The target is a conjugal transfer protein from Gammaproteobacteria.

Target sequence: MSFFPQLRPLAVLSSLCLLAWGQTAVAGVEVFTIAGEPVVNVPASAAVVELDAPARLDARLSQDLPADPSRAKQMLQSRMNDPEWQRTLQDYGQLYQGVARAWMLGIERVPAVVVDSQYVVYGEPDISRALEEIEQARGEQP

Starting binder, an 88-residue minibinder: SRALARAALFTAKFRLSRLRRRLSSSSLSEEEKEELEEEIEELEEAIEYVEEKLRSGEPIDPDKLEFKGPEGPAYAVPFILLAFFANQ

Predicted starting complex, target first:
């Protein structure tokens, strides 16, 4: 009985029933994952967000820092006064936009497939299959 | 900015959730479990501190984000950045 909660829709707002007609194609599909846990059959129109991308940028910043945490802190804080820091902030801002979206949606695990900001399937790395599960759940609701 | 700080905090909580799931794996050696438990404890403490400061509106003191886990700057950078984002 390995049920994995790969099939539950999120709490559904009643107002979405008004939008059920048309169902189709250009639904807003968002996929949340991390590098190294691949997903397959991702629609070309889907937005894919890797939630570990900021951590990978952290790792790049760490390459030039001393191993001692106190010295690393002092050096990084000093770099935050450099003119080049603004570009680094822009990079973090871009990466954190996807993370902020995951936070607003209440994403708890990856992989996650979200449709129309309302339906989610967790734990199904085959995105086509996750979308079929969401479509079935939408069709079964009166 | 506070928006960046809240997003970075979410990333930290997400990492915490993954570390907890890894800890419950039966494939870890005893040494790996001990290292993981220490990392989890430090991350929990940092998250709690930052959440309190964000709620109160008080600035975060980066020196209060002590880091005792595995050595290396990769573990310090997220907390330094979190303080920077929150204090803007």
């Amino acid at each position: 009985m390995s049920f994995f909660p790969q099939l539950r829709p999120l709490a559904v707002l009643s107002s979405l029933c008004l939008l059920a007609w048309g169902q189709t194609a250009v639904a807003g599909v968002e996929v949340f994952t991390i590098a190294g846990e691949p997903v397959v059959n991702v629609p070309a129109s889907a937005a894919v967000v890797e939630l570990d991308a900021p951590a990978r940028l952290d790792a790049r910043l760490s390459q030039d820092l001393p191993a001692d945490p106190s010295r690393a802190k002092q050096m990084l804080q000093s770099r935050m006064n450099d003119p080049e820091w603004q570009r680094t902030l822009q990079d973090y801002g871009q990466l954190y936009q996807g993370v902020a979206r995951a936070w607003m949606l209440g994403i708890e695990r990856v992989p996650a497939v979200v449709v129309d900001s309302q339906y989610v399937v967790y734990g199904e790395p085959d995105i086509s299959r996750a979308l079929e599960e969401i479509e079935q759940a939408r069709g079964e609701q009166p | 900015s506070r928006a960046l700080a809240r997003a970075a905090l979410f990333t930290a909580k997400f990492r915490l959730s993954r570390l907890r799931r890894r800890l419950s794996s039966s494939s870890l050696s005893e040494e790996e479990k001990e290292e993981l438990e220490e990392e989890i404890e430090e991350l929990e403490e940092a998250i709690e501190y930052v959440e309190e400061k964000l709620r109160s509106g008080e600035p975060i003191d980066p020196d209060k984000l002590e880091f005792k886990g595995p050595e290396g700057p990769a573990y310090a950078v997220p907390f330094i950045l979190l303080a920077f984002f929150a204090n803007q």

Every structure and outcome here is computed, and none rests on a binding measurement.

The first candidate carries A76I, in the binder's third helix, and is predicted to be a better binder than the starting design. Alanine makes no steady contact, whereas isoleucine reaches the target's P69 and K73, and the binder's P78 also comes to rest against the target's D58. The larger side chain probably supplies a nonpolar partner for the proline ring and the hydrocarbon stem of the lysine. A76I is kept, and this candidate becomes the running best.

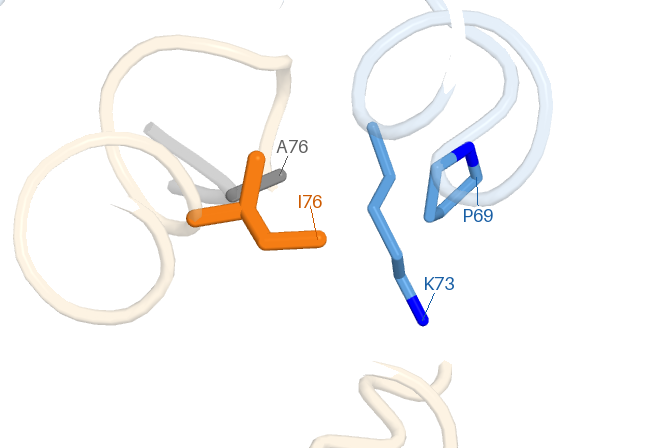
A76I beside the target's P69 and K73, with the old side chain in gray, the new one in orange and target residues in blue. In every panel, a dashed line is a polar contact in that particular model; the discussion ignores those that don't recur across predictions.

For binding to the target, F10Y, in the first helix, is predicted to be detrimental. Phenylalanine lies against the target's V99, A102 and W103. Tyrosine keeps these contacts and adds a hydrogen bond to the backbone of the target's I107, so the contacts alone do not explain the loss. Placing a hydroxyl in this nonpolar patch may cost more than the bond returns. F10 stays.

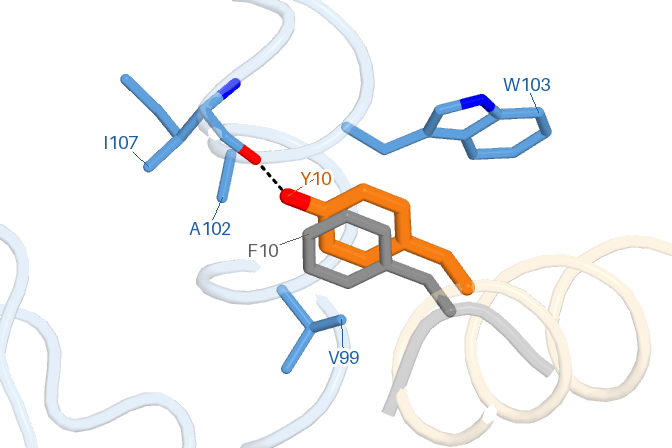
F10Y with the target's V99, A102, W103 and I107.

Per the model, V77A probably impairs recognition of the target severely. Valine, in the third helix, sits against the target's D58 and L76. With alanine, the binder cannot be placed reliably, so there are no new contacts to compare. A methyl group may be too small to seat the helix here, and valine is retained.

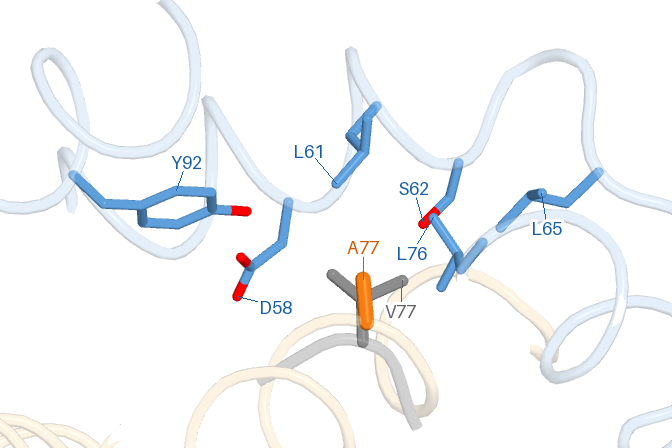
V77A among the target's D58, L61, S62, L65, L76 and Y92.

The F10V variant is expected to bind much less tightly than the running best. Valine still touches the target's V99 and W103 but misses A102. Elsewhere, the binder's F14 gains the target's I107, while its F84 loses the target's L89. A short, branched side chain apparently cannot cover the surface that the aromatic ring does, and the mutation is dropped.

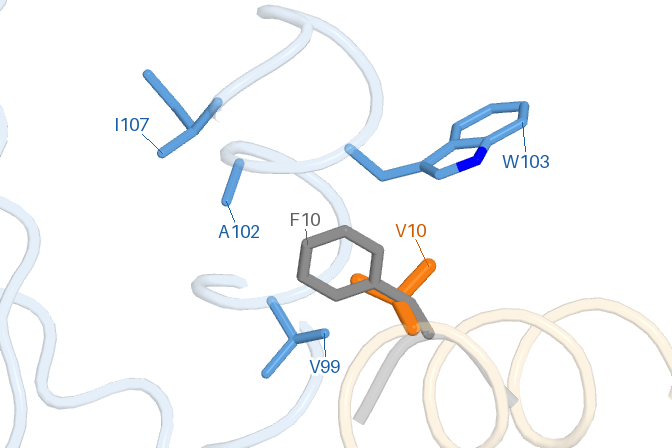
F10V with the target's V99, A102, W103 and I107.

In the P62N variant, the predicted interaction with the target is weakened. This binder loop residue forms a backbone hydrogen bond to the target's K73 as either proline or asparagine, leaving the contacts no explanation to offer. Proline restricts backbone motion and may help hold the loop in a suitable shape. It remains in place.

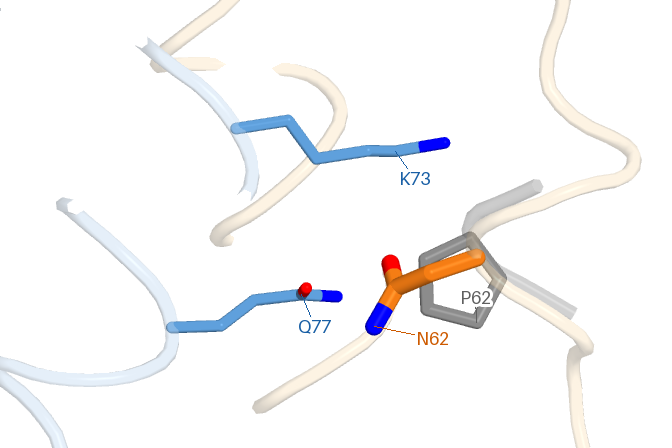
P62N near the target's K73 and Q77.

The R18L variant is predicted to be a far worse binder than the running best. Arginine, in the first helix, forms a salt bridge with E37 in a target loop. Leucine trades this for a nonpolar contact with the target's I34, and the binder's F84 loses touch with the target's W85. The charge pair seems to be worth much more than its replacement, and R18 is kept.

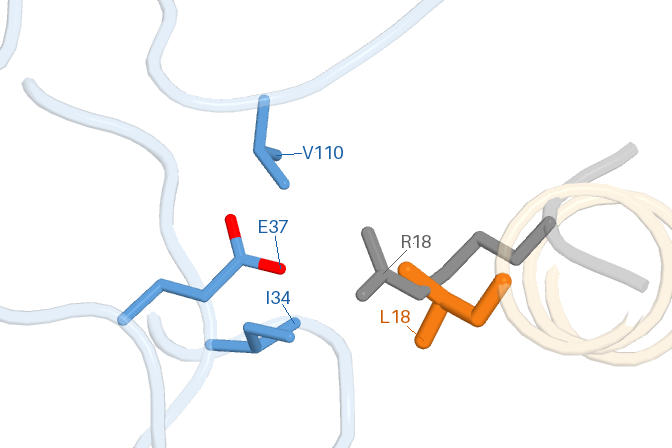
R18L with the target's I34, E37 and V110.

R21K, further along the same helix, is computed to be detrimental to binding. Arginine rests against the target's R109, whereas lysine finds no lasting partner, although the binder's F14 picks up the target's I34. Since both side chains are positive, shape is the likelier cause: arginine's flat guanidinium group can stack against another arginine in a way that lysine's amine cannot. The running best is unchanged.

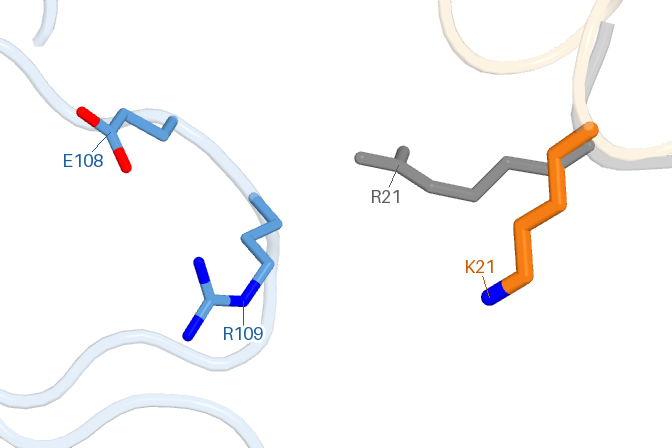
R21K beside the target's E108 and R109.

According to the model, P73I, in the third helix, probably enhances recognition of the target. In the running best, proline touches the target's S62 and L65, while isoleucine contacts P69 instead. The binder's own L65 also gains a backbone hydrogen bond to the target's K73, and its V77 reaches the target's L61. These changes suggest that the benefit comes partly from a resettling of the helix and the nearby loop. P73I is carried forward with A76I.

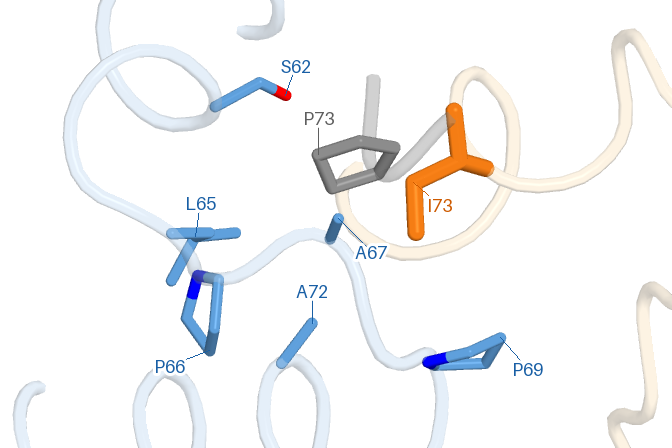
P73I among the target's S62, L65, P66, A67, P69 and A72.

With A8L, the binder may well hold the target less tightly than the running best does, by prediction. Alanine and leucine both contact the target's Y96 from the first helix, but with leucine the binder's L4 loses Y96 and its F85 loses the target's Y92. The added bulk probably pushes neighboring side chains away from a surface that alanine already fits. A8 stays.

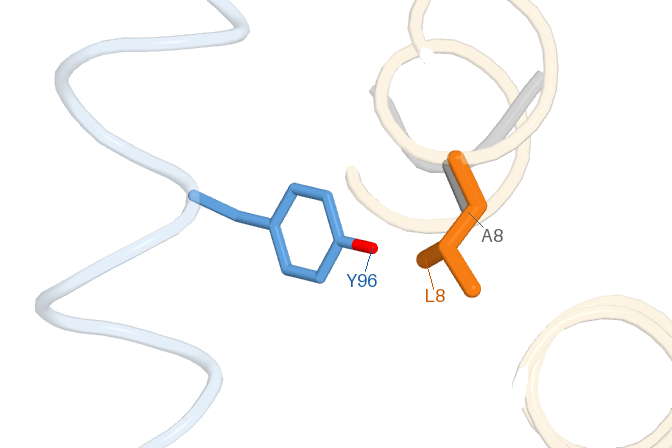
A8L against the target's Y96.

In the F85Y variant, the modelled interaction is weakened. Phenylalanine, in the third helix, lies against the target's L89, Y92 and Y96, and tyrosine keeps L89 and Y96 but loses Y92. The binder's A7 gains the target's A100, but its L4, L81 and F84 part from the target's Y96, M80 and W85, respectively. The hydroxyl appears to disturb a closely fitted hydrophobic cluster, and the mutation is not adopted.

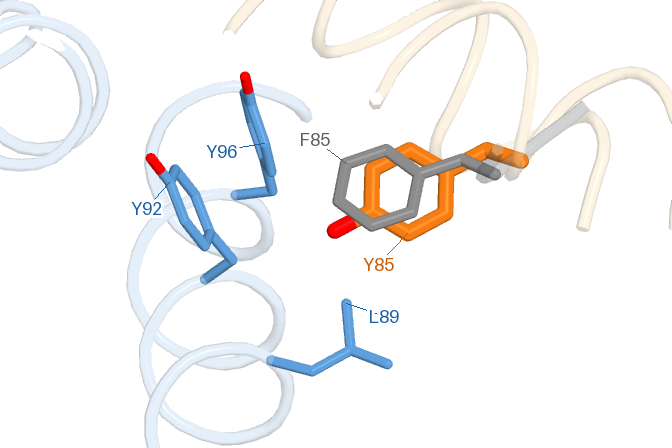
F85Y with the target's L89, Y92 and Y96.

The I76L variant is predicted to be about as good a binder as the running best. Isoleucine at this stage touches the target's P69, A72 and K73, and leucine retains P69 and K73. The binder's L81 gains the target's L61, while its V77 loses L61 and S62. The position seems to accept either shape of medium-sized aliphatic side chain. With no clear gain, isoleucine is retained.

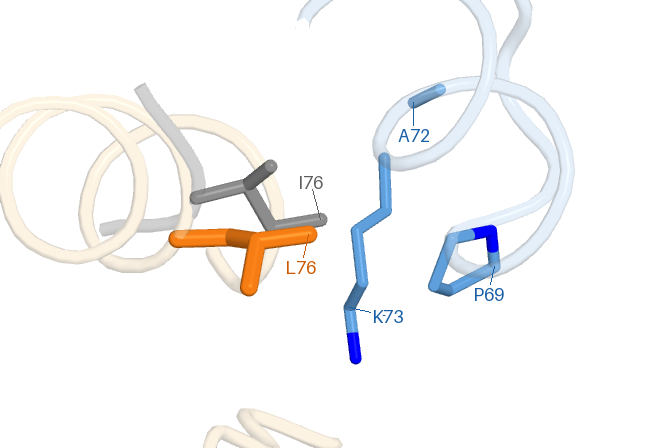
I76L with the target's P69, A72 and K73.

For binding to the target, the reversion I76A is predicted to be detrimental. Alanine keeps no steady hold on the target's P69, A72 or K73. The binder's V77 also loses the target's L61 and S62, though its I73 gains A67. Because leucine causes the same losses at V77 without a penalty, the missing direct contacts are the likelier cause. I76 stays, its advantage over alanine holding with P73I present.

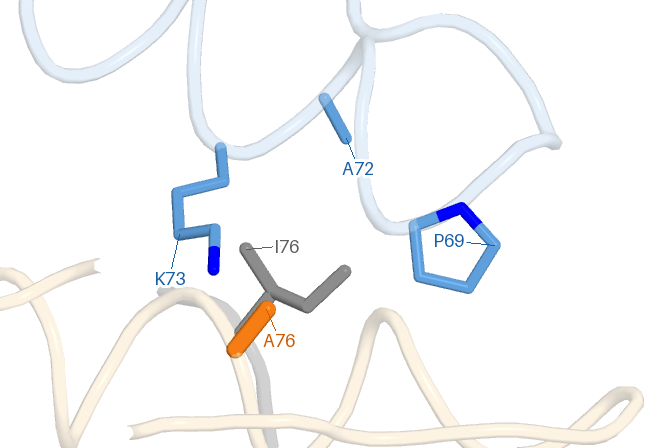
I76A with the target's P69, A72 and K73.

Per the model, I76K probably does serious harm to recognition of the target. Lysine maintains none of isoleucine's contacts. The binder's P62 and L65 lose their backbone hydrogen bonds to the target's K73, and its V77 leaves the target's D58. In exchange, the binder's D63 forms a salt bridge with K73 and its I73 touches the target's A72, but these gains fall short. A positive charge beside the target's lysine probably adds repulsion to the loss of packing. The mutation is discarded.

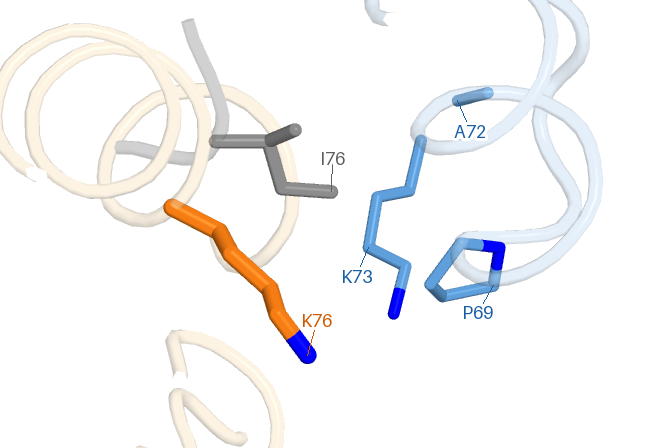
I76K with the target's P69, A72 and K73.

The V77Y variant is expected to bind far less tightly than the running best. Valine now nestles among the target's D58, L61, S62 and L76, whereas tyrosine yields no trustworthy arrangement of the complex. Together with the alanine result, this suggests a site with a narrow size tolerance, underfilled by a methyl group and overcrowded by an aromatic ring. V77 is kept.

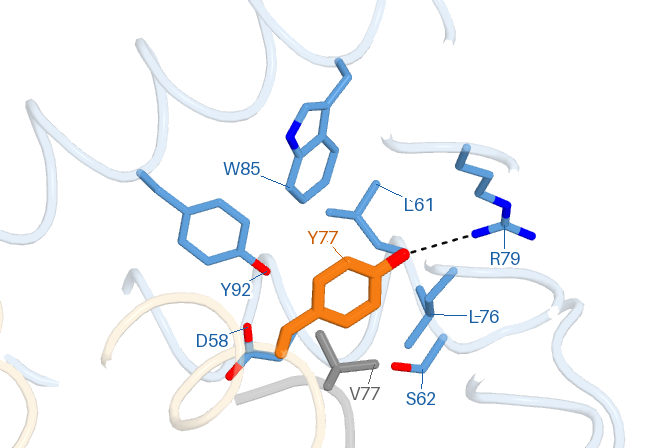
V77Y among the target's D58, L61, S62, L76, R79, W85 and Y92.

In the P78S variant, the predicted interaction with the target is strengthened. Proline, in the third helix, merely leans against the target's D58, while serine forms a hydrogen bond with it. The binder's I73 also gains the target's S62, L65 and A67, although its F85 loses Y92. A small hydroxyl is a natural partner for an aspartate, and removing proline may also relax the helix. P78S joins the running best.

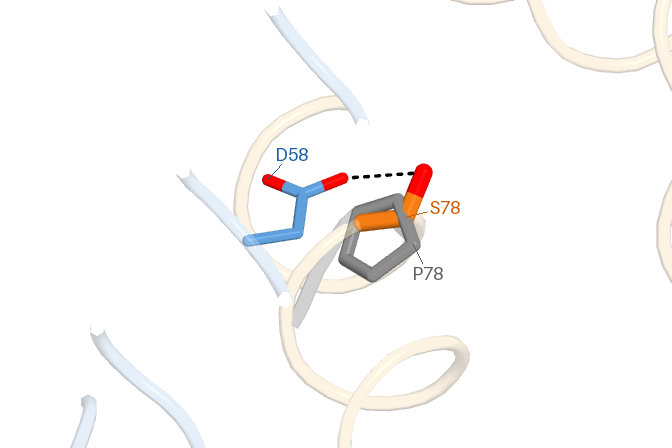
P78S beside the target's D58.

The S78V variant is predicted to be a worse binder than the running best. Valine cannot make serine's hydrogen bond and only grazes the target's D58. The binder's T11 gains the target's V99 and its F85 regains Y92, while its I73 loses A72. Since valine also avoids proline's backbone constraint, serine's advantage probably owes something to the hydroxyl itself. S78 is retained.

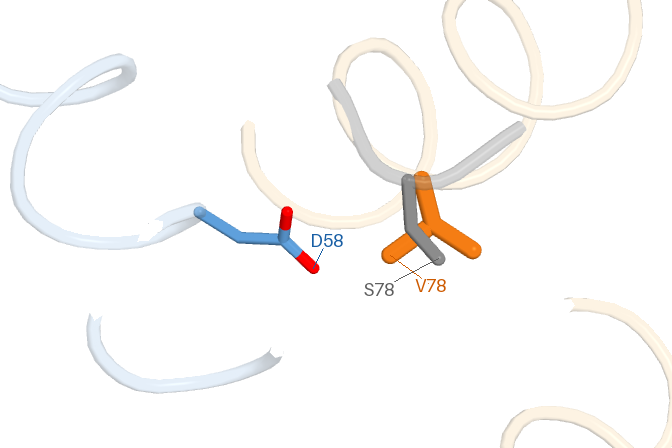
S78V beside the target's D58.

The best design overall is P73I/A76I/P78S, with all its mutations in the third helix. It is predicted to bind far better than the starting design, and its interface is modelled with confidence.

Final sequence: SRALARAALFTAKFRLSRLRRRLSSSSLSEEEKEELEEEIEELEEAIEYVEEKLRSGEPIDPDKLEFKGPEGIAYIVSFILLAFFANQ

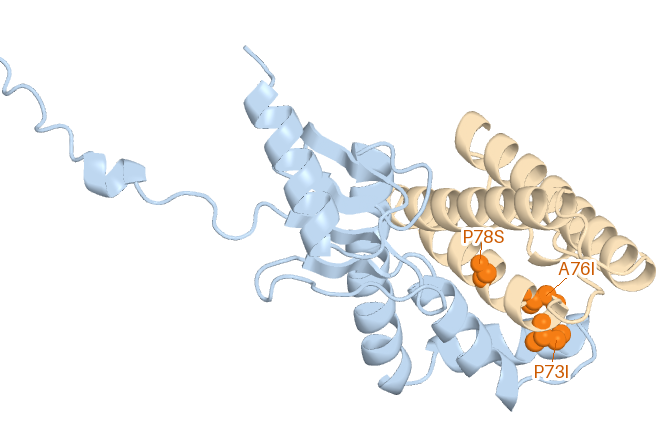
The whole final complex, with the target in pale blue, the binder in pale orange and the side chains that differ from the start as orange spheres.

The predictions favor a largely hydrophobic third helix whose side chains are matched in size to the target. They prefer isoleucine to proline at binder position 73, isoleucine or leucine at 76 against the target's P69 and K73, and valine at 77 among the target's D58, L61, S62 and L76. At 78 they favor serine, which hydrogen-bonds to D58. Further along, the binder's I80, L81, F84 and F85 cover the surface formed by the target's L76, M80, W85, L89, Y92 and Y96, although of these binder positions only 85 is tested.

On the first helix, the predictions favor a small residue at 8 against the target's Y96, phenylalanine at 10 against V99, A102 and W103, and arginine at 18 to pair with E37. Arginine is also preferred to lysine at 21, and the untested F14 contacts the target's L51, R109 and V110. In the binder's loop, proline is favored at 62, whose backbone joins that of L65 in hydrogen-bonding to the target's K73.

The changes to avoid, by these predictions, are a hydroxyl on the ring at binder position 10 or 85, a smaller side chain at 10, 76 or 77, added bulk at 8 or 77, a positive charge at 76, and a nonpolar replacement for the polar residue at 18 or 78.